Researcher: What surface does this antibody Fv cover on its target, a LytR/AlgR family response regulator transcription factor from Tellurirhabdus bombi?

Target: MKKDILVYLTGEGNYTWLHYLDGNKHLTAQTLKFLQTLLPNYIRIHKSILVNPACIRMIRAFPDSLSGAVVLHDGTELPVSRRRWASMRGQLMRTHYSMKPAYS

Starting Fv: VH: EVQLVESGGGLVQPGGSLRLSCAASGYTFRSSAINWVRQAPGKGLEWVGWITPDKGDKTYAADFKRRFTFSLDTSKSTAYLQMNSLRAEDTAVYYCAKQVQDDDDDGQYIGVWGQGTLVTVSS VL: DIQMTQSPSSLSASVGDRVTITCSASQDILKVLNWYQQKPGKAPKVLIYFANRLESGVPSRFSGSGSGTDFTLTISSLQPEDFATYYCQQQFELVFTFGQGTKVEIK

Co-folded model of the target and the binder:
């Protein structure tokens, strides 16, 4: 079975975990910053998280803390940092809508 | 001018040990990983592993993990490869090579190589 | 470990020819692949890094392409000094691997 859909990446110092759709993980000795340059369509939602927008099911807002999260198709929730939430929520909503079927 | 100079190669009997040195100059030693790569006569390049001078993280290719050990002397800007339980198939030129960093996105790749030192394991 | 397979193992070409060497990875490595040139008795030197980025000082007749699993090194007009062995190398995973090499001989 071929599993080649990359869902999100998490940075840890000079290393990055790549998380795939089938649940497999891969560790690379490259920074999240560098990998972002190879994945220009992915969205940096947190200093340590880069997400494939095609894998986002929905966006949650947390008004009490002025923050948000992305929810993946398997239910996984990934935090959007406060700084990035303040500046990016419009982009996240557009990305979310562009991946859903249009209502007819 | 960035330079890497390997030394310590020579003739050794099977079962013996040898320590290779990689003396680095022309850059901040703590800023870049050092890789060890070997090449048996007439054969291709084989990655042995790497060590980071700033944190001392080490990764070895599986075939070498039990017999080879990396270490550093940061005061001398020198990396070491300790080879134990040597076999005839360890006969090779051993290179050290430093990673360089792309200024734009911090990506790292092996960009500067030493000239290599020959290790011969023979009875 | 990620296996890197180069093709061809060797080739002969004339000065001025366009030469193409391929490298296939056993799994997706994005663009985390480098190309090295090695002349007899010399250390390798980097030509291309991250699939398509030309190292400073390397002639523009060298170029790289590819992403995922299939990568190509091209020499647009072969010169006598390009007689060498060429290696691809991945550093996508923690354990780096080289291809077996491609020897380029000038007719």
């Amino acid at each position: 079975m071929k599993k080649d859909i990359l869902v999100y990446l998490t940075g840890e110092g000079n290393y990055t975990w790549l998380h795939y759709l089938d649940g497999n993980k891969h560790l690379t000795a490259q920074t999240l910053k560098f990998l972002q340059t190879l994945l220009p369509n992915y969205i940096r939602i947190h200093k340590s998280i880069l997400v494939n927008p095609a894998c986002i099911r929905m966006i949650r807002a947390f008004p009490d803390s002025l923050s948000g999260a992305v929810v993946l198709h398997d239910g996984t929730e990934l935090p959007v940092s406060r700084r990035r939430w303040a500046s990016m929520r419009g982009q996240l909503m557009r990305t979310h809508y562009s991946m859903k079927p249009a209502y007819s | 001018e960035v330079q890497l100079v390997e030394s310590g190669g020579g003739l050794v009997q099977p079962g013996g040990s040898l320590r290779l040195s990689c003396a680095a100059s022309g850059y901040t030693f703590r800023s870049s990983a050092i890789n060890w790569v070997r090449q048996a006569p007439g054969k291709g390049l084989e990655w042995v592993g790497w060590i980071t001078p700033d944190k001392g993280d080490k990764t070895y290719a599986a075939d070498f993990k039990r017999r080879f050990t990396f270490s550093l002397d940061t005061s001398k800007s020198t990396a070491y490869l300790q080879m134990n339980s040597l076999r005839a198939e360890d006969t090779a030129v051993y290179y050290c090579a430093k990673q360089v960093q792309d200024d734009d996105d911090d990506g790292q790749y092996i960009g500067v190589w030493g000239q290599g030192t020959l290790v011969t394991v023979s009875s | 470990d990620i296996q890197m397979t180069q093709s061809p193992s060797s080739l002969s070409a004339s000065v001025g020819d366009r030469v193409t060497i391929t490298c296939s990875a056993s799994q997706d490595i994005l663009k985390v692949l480098n190309w090295y040139q090695q002349k007899p008795g010399k250390a390798p030197k980097v030509l291309i890094y991250f699939a398509n980025r030309l190292e400073s000082g390397v002639p523009s007749r060298f170029s790289g392409s590819g992403s995922g699993t299939d990568f190509t090194l091209t020499i647009s007009s072969l010169q006598p000094e390009d007689f060498a062995t060429y290696y691809c190398q991945q550093q996508f995973e923690l354990v780096f691997t080289f291809g077996q090499g491609t020897k380029v001989e000038i007719k």

Modeller: It covers a largely hydrophobic patch, running from strand residues Y15, L18, L27 and T28 through a loop at A29 and Q30 to helical F34 and L38. Numbering is sequential along each chain. All structures and binding effects here are computed and would need experimental confirmation.

Researcher: What do light-chain V32S, E93D and L94P do together?

Modeller: They are predicted to weaken binding greatly, and the variant cannot be placed reliably. Originally, light-chain L94 lies against target Y15, L27, T28 and A29, E93 meets target H26, and V32 grazes the helix. Proline may disrupt that broad contact, but its effect is not isolated.

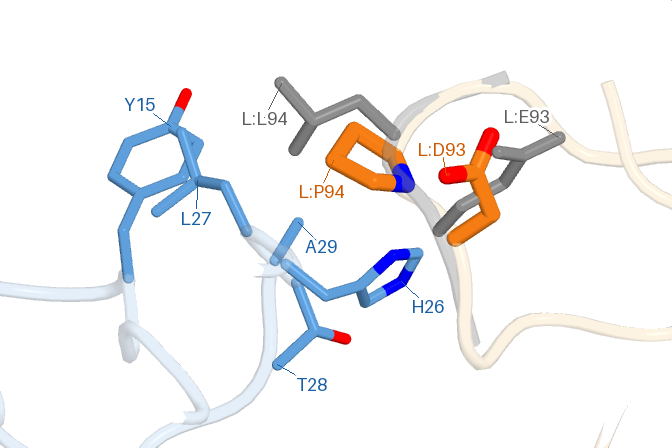
Light-chain L94P and E93D are overlaid on the earlier pose near target Y15, H26 and L27, with old side chains gray, new ones orange and target residues blue. Dashes in these pictures mark polar contacts in a single prediction; the discussion ignores those that don't recur across predictions.

Researcher: And heavy-chain D104S with light-chain K31N and E93K?

Modeller: This variant underperforms in silico. Light-chain K93 adds contacts with target L18 and Y20, and N31 still meets target L38. However, heavy-chain S104 loses a faint contact, and heavy-chain D57 and D105 lose hydrogen bonds to target Y15 and T37, possibly outweighing the additions.

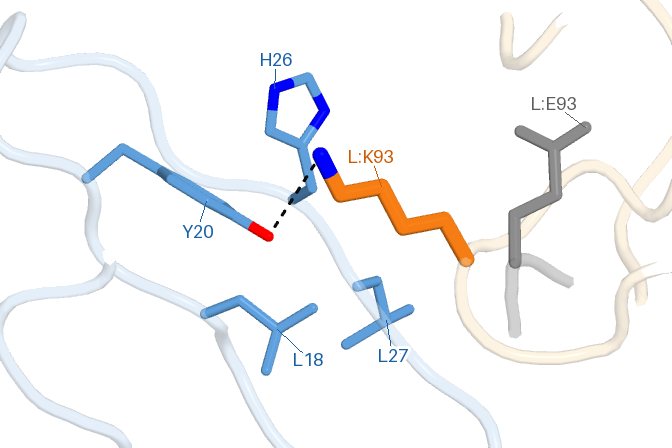
Light-chain E93K is shown with target L18, Y20 and H26.

Researcher: What about heavy-chain G107F and Q108S with light-chain E93L?

Modeller: That is a large predicted loss, with no dependable binding arrangement. Heavy-chain G107 originally skims target Q30 and F34, while Q108 makes a backbone hydrogen bond to target Q30. A ring replacing glycine might crowd the loop, though any of the three could be responsible.

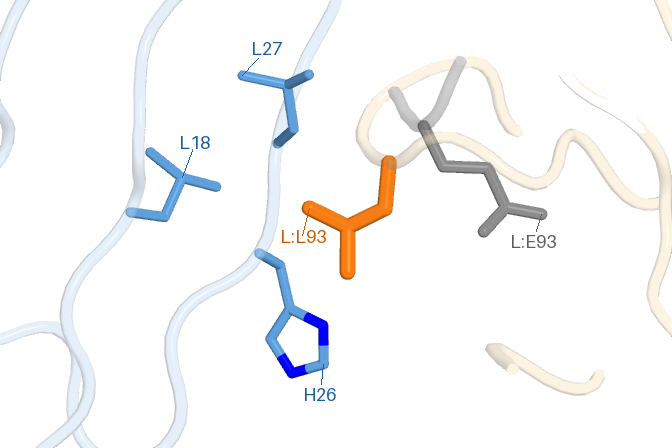
Light-chain E93L appears beside target L18, H26 and L27.

Researcher: How does heavy-chain G107Y fare with light-chain V32T and E93P?

Modeller: It is strongly disfavored by the calculation, and its placement is uncertain. An aromatic again replaces the glycine, while proline constrains the light-chain loop beside target H26. Either could hurt, as could the polar threonine near target F34.

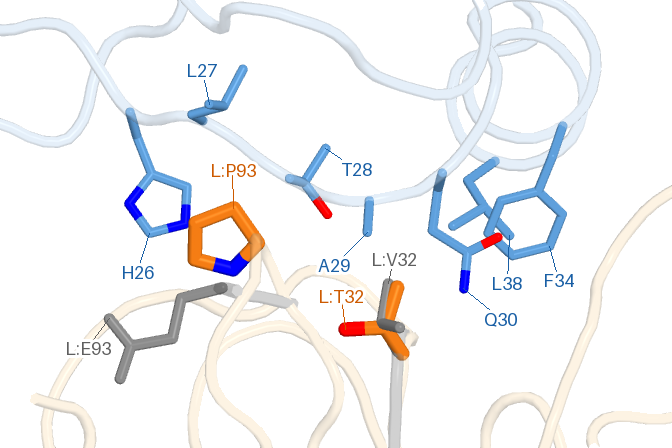
Light-chain E93P and V32T are overlaid on the earlier pose near target H26, Q30 and F34.

Researcher: What does light-chain R53L do alone?

Modeller: It is expected to reduce affinity sharply, leaving no reliable pose. The arginine only brushes target F34, T37 and L38, so its contacts do not explain so large an effect.

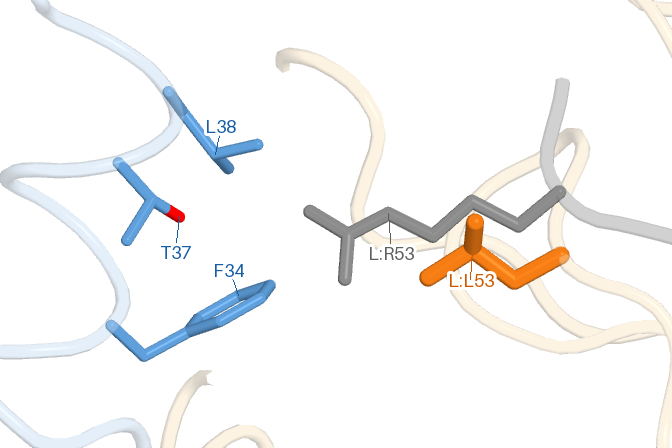
Light-chain R53L is shown near target F34, T37 and L38.

Researcher: And light-chain R53Q?

Modeller: Glutamine also brings a large predicted loss and an unresolved pose. Polarity alone apparently cannot substitute for arginine beside the target helix in this setting. The starting Fv remains the working design.

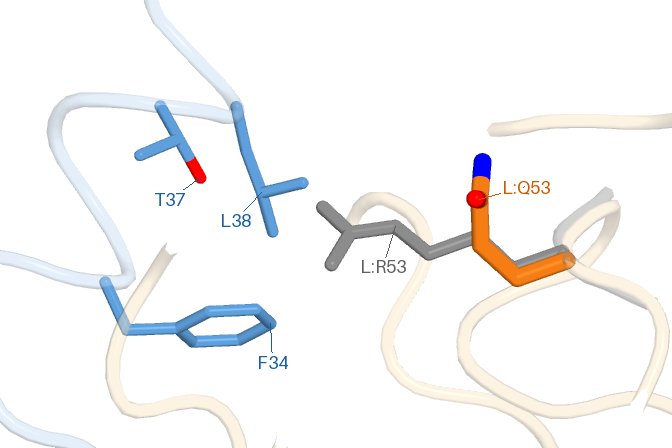
Light-chain R53Q is shown near target F34, T37 and L38.

Researcher: What happens with light-chain F50V and Q91E?

Modeller: The pair is predicted to strengthen binding and enters the working design. The smaller light-chain V50 retains contact with target F34, and E91 turns a glancing contact with target Q30 into a backbone hydrogen bond. Heavy-chain contacts shift too: D104 and D106 gain hydrogen bonds to target K33 and T31, while D105 and Q108 lose theirs to target T37 and Q30. The loops may settle more comfortably, but neither replacement can be credited alone.

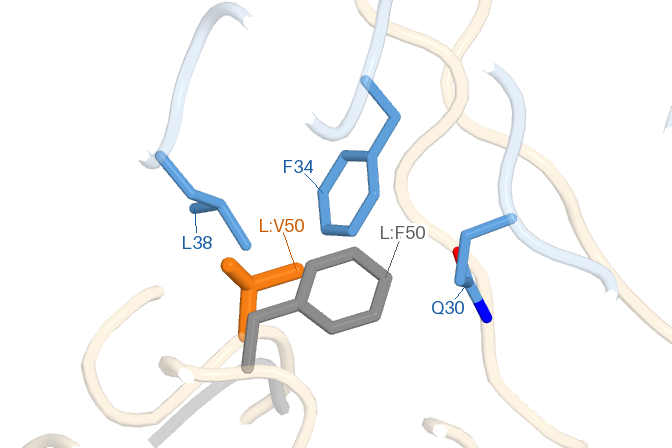
Light-chain F50V appears with target Q30, F34 and L38.

Researcher: What about light-chain F92L?

Modeller: It outperforms the working design in silico and is carried forward. Leucine gives up contact with target H26 but keeps target L18 and the backbone hydrogen bond to target T28. Light-chain E93 now hydrogen-bonds to target H26, and light-chain L94 pairs backbones with target L27. Removing the ring may let the loop lie closer along the strand.

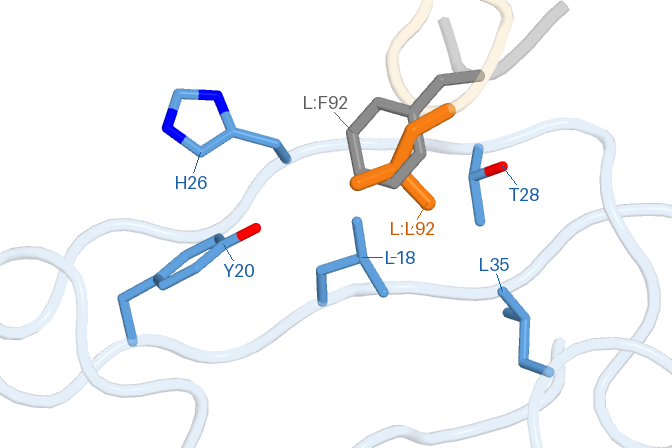
Light-chain F92L is shown among target L18, H26 and T28.

Researcher: How does light-chain R53L behave in this background?

Modeller: Predicted binding is essentially unchanged, so arginine stays. It now grazes only target F34, and leucine makes no lasting contact. The contrast with the earlier result suggests that this position's importance depends on its surroundings.

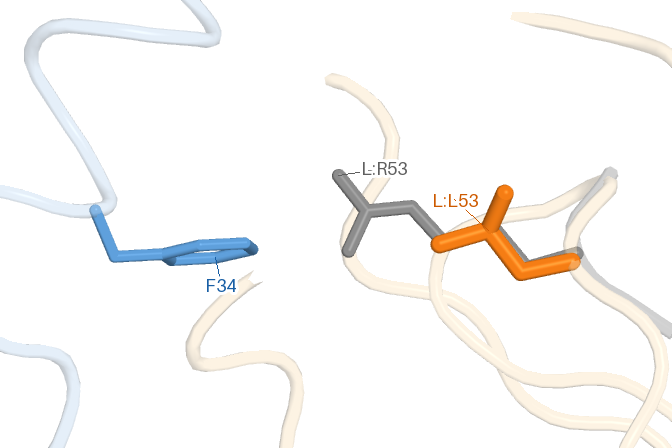
Light-chain R53L appears near target F34.

Researcher: And light-chain K31F?

Modeller: The calculation disfavors it, and lysine stays. Both side chains rest against target L38, so the ring finds no new partner, while light-chain E93 loses its hydrogen bond to target H26. The bulk may disturb neighboring loops.

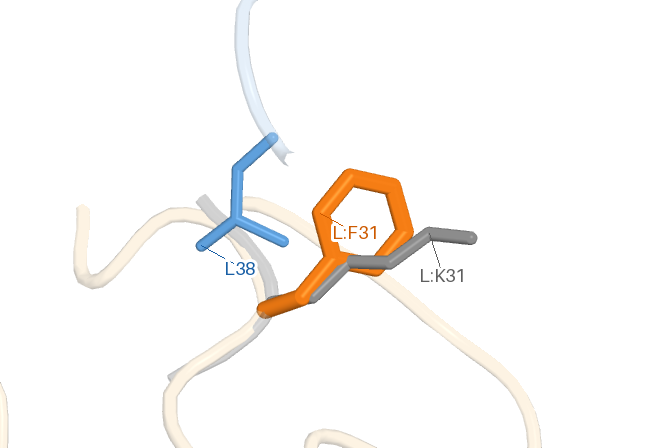
Light-chain K31F is shown beside target L38.

Researcher: What do heavy-chain D102N and D106G do with light-chain E93S?

Modeller: Together they are expected to enhance affinity, and all three join the working design. Yet heavy-chain G106 gives up a salt bridge to target K33, light-chain S93 loses the hydrogen bond to target H26, and heavy-chain position 102 has no stable contact either way. The contacts do not explain the predicted gain. Removing three negative charges might lower the cost of shedding water.

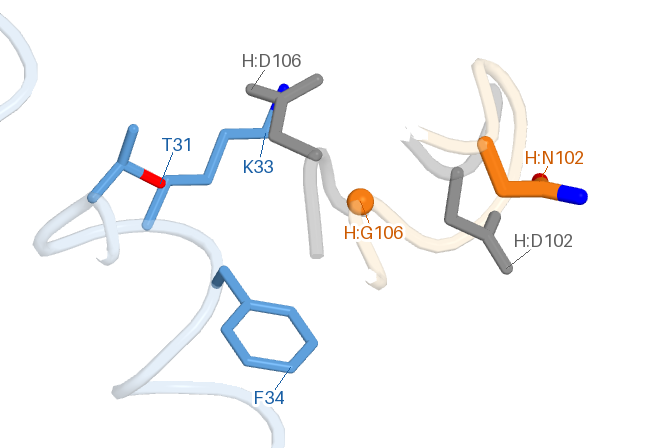
Heavy-chain D106G and D102N appear with target T31, K33 and F34.

Researcher: What about heavy-chain D105Y?

Modeller: It is about neutral in silico and is not kept. Aspartate skims target F34, and tyrosine merely skims target F34 and T37, apparently burying too little to matter.

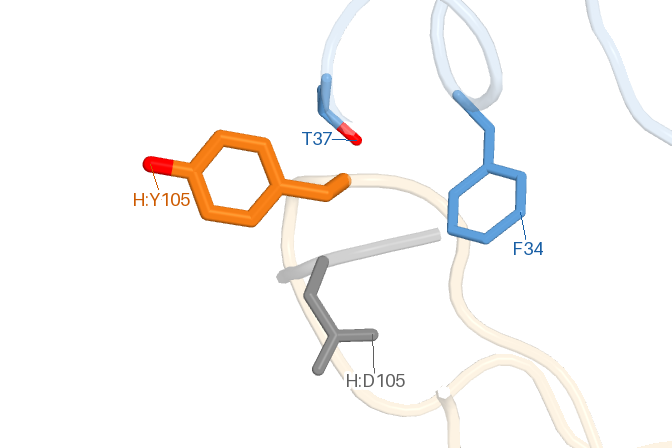
Heavy-chain D105Y is shown near target F34 and T37.

Researcher: And light-chain V50F with L92I?

Modeller: This is a predicted loss, so the working design stands. Both positions keep their partners, but the backbone hydrogen bond to target Q30 passes from light-chain E91 back to heavy-chain Q108, which loses its bond to target A29. The restored ring or isoleucine's branching near the backbone may shift the loops.

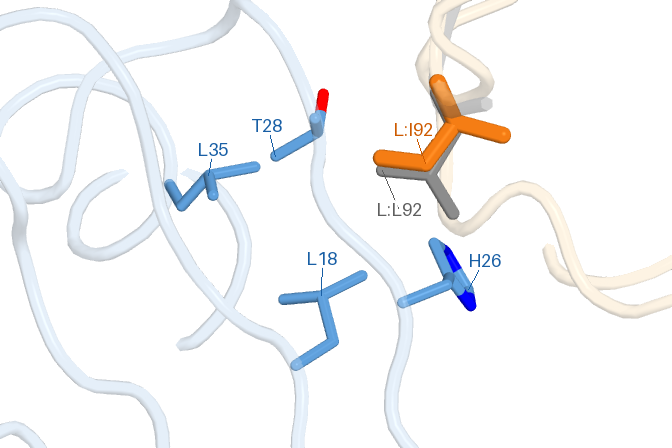
Light-chain L92I appears among target L18, T28 and L35.

Researcher: How about heavy-chain D57L with light-chain K31W?

Modeller: The variant is predicted to weaken binding greatly and is dropped. Heavy-chain L57 touches target Y15 but cannot hydrogen-bond to it as aspartate does. Light-chain W31 meets target L38, as lysine already does. The lost bond, the added bulk or both may be responsible.

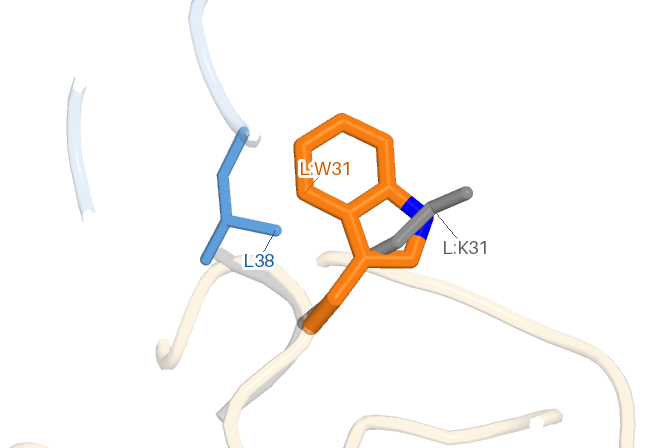
Light-chain K31W is shown beside target L38.

Researcher: What do light-chain V50T and L94M do?

Modeller: Expected affinity stays about level, and neither is adopted. Threonine resembles valine in shape and still meets target F34, while methionine covers the same target residues as leucine. Similar shape and reach probably preserve the fit.

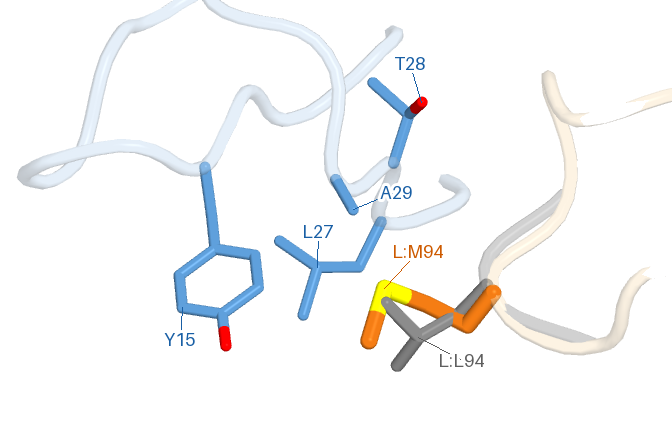
Light-chain L94M appears with target Y15, L27, T28 and A29.

Researcher: Which design is best overall?

Modeller: The one with light-chain F50V, Q91E, F92L and E93S plus heavy-chain D102N and D106G. It far outperforms the start in silico, with a confidently predicted interface.

Final Fv: VH: EVQLVESGGGLVQPGGSLRLSCAASGYTFRSSAINWVRQAPGKGLEWVGWITPDKGDKTYAADFKRRFTFSLDTSKSTAYLQMNSLRAEDTAVYYCAKQVQNDDDGGQYIGVWGQGTLVTVSS VL: DIQMTQSPSSLSASVGDRVTITCSASQDILKVLNWYQQKPGKAPKVLIYVANRLESGVPSRFSGSGSGTDFTLTISSLQPEDFATYYCQQELSLVFTFGQGTKVEIK

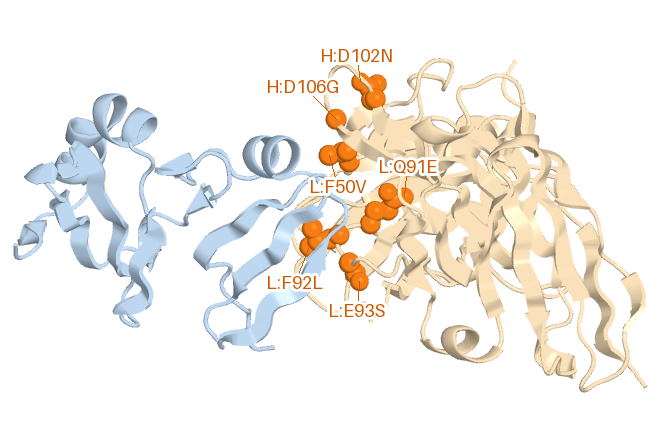
The final complex shows the target in pale blue and the binder in pale orange, with changed side chains as orange spheres.

Researcher: What does this target want from a binder?

Modeller: The predictions favor moderately sized aliphatic side chains along the target strands: light-chain L92 against target L18, and light-chain L94, or perhaps methionine, across target Y15 and L27 through A29. At the helix, they favor a compact residue at light-chain 50 against target F34, and light-chain K31 against target L38. Heavy-chain W50 covers target A29, while light-chain L30 and V32 meet target L39 and Q30.

Hydrogen bonds complete the modelled interface: heavy-chain D57 to target Y15, heavy-chain Q108 to the backbone of target A29, and backbone bonds from light-chain E91 and L92 to target Q30 and T28. Small, uncharged residues at heavy-chain 102 and 106 and light-chain 93 are favored as a set.

The predictions argue against aromatics at light-chain 31 and for caution in replacing light-chain R53. Aromatics at heavy-chain 107, prolines at light-chain 93 or 94, and leucine at heavy-chain 57 also look unfavorable, though that evidence comes only from combined replacements.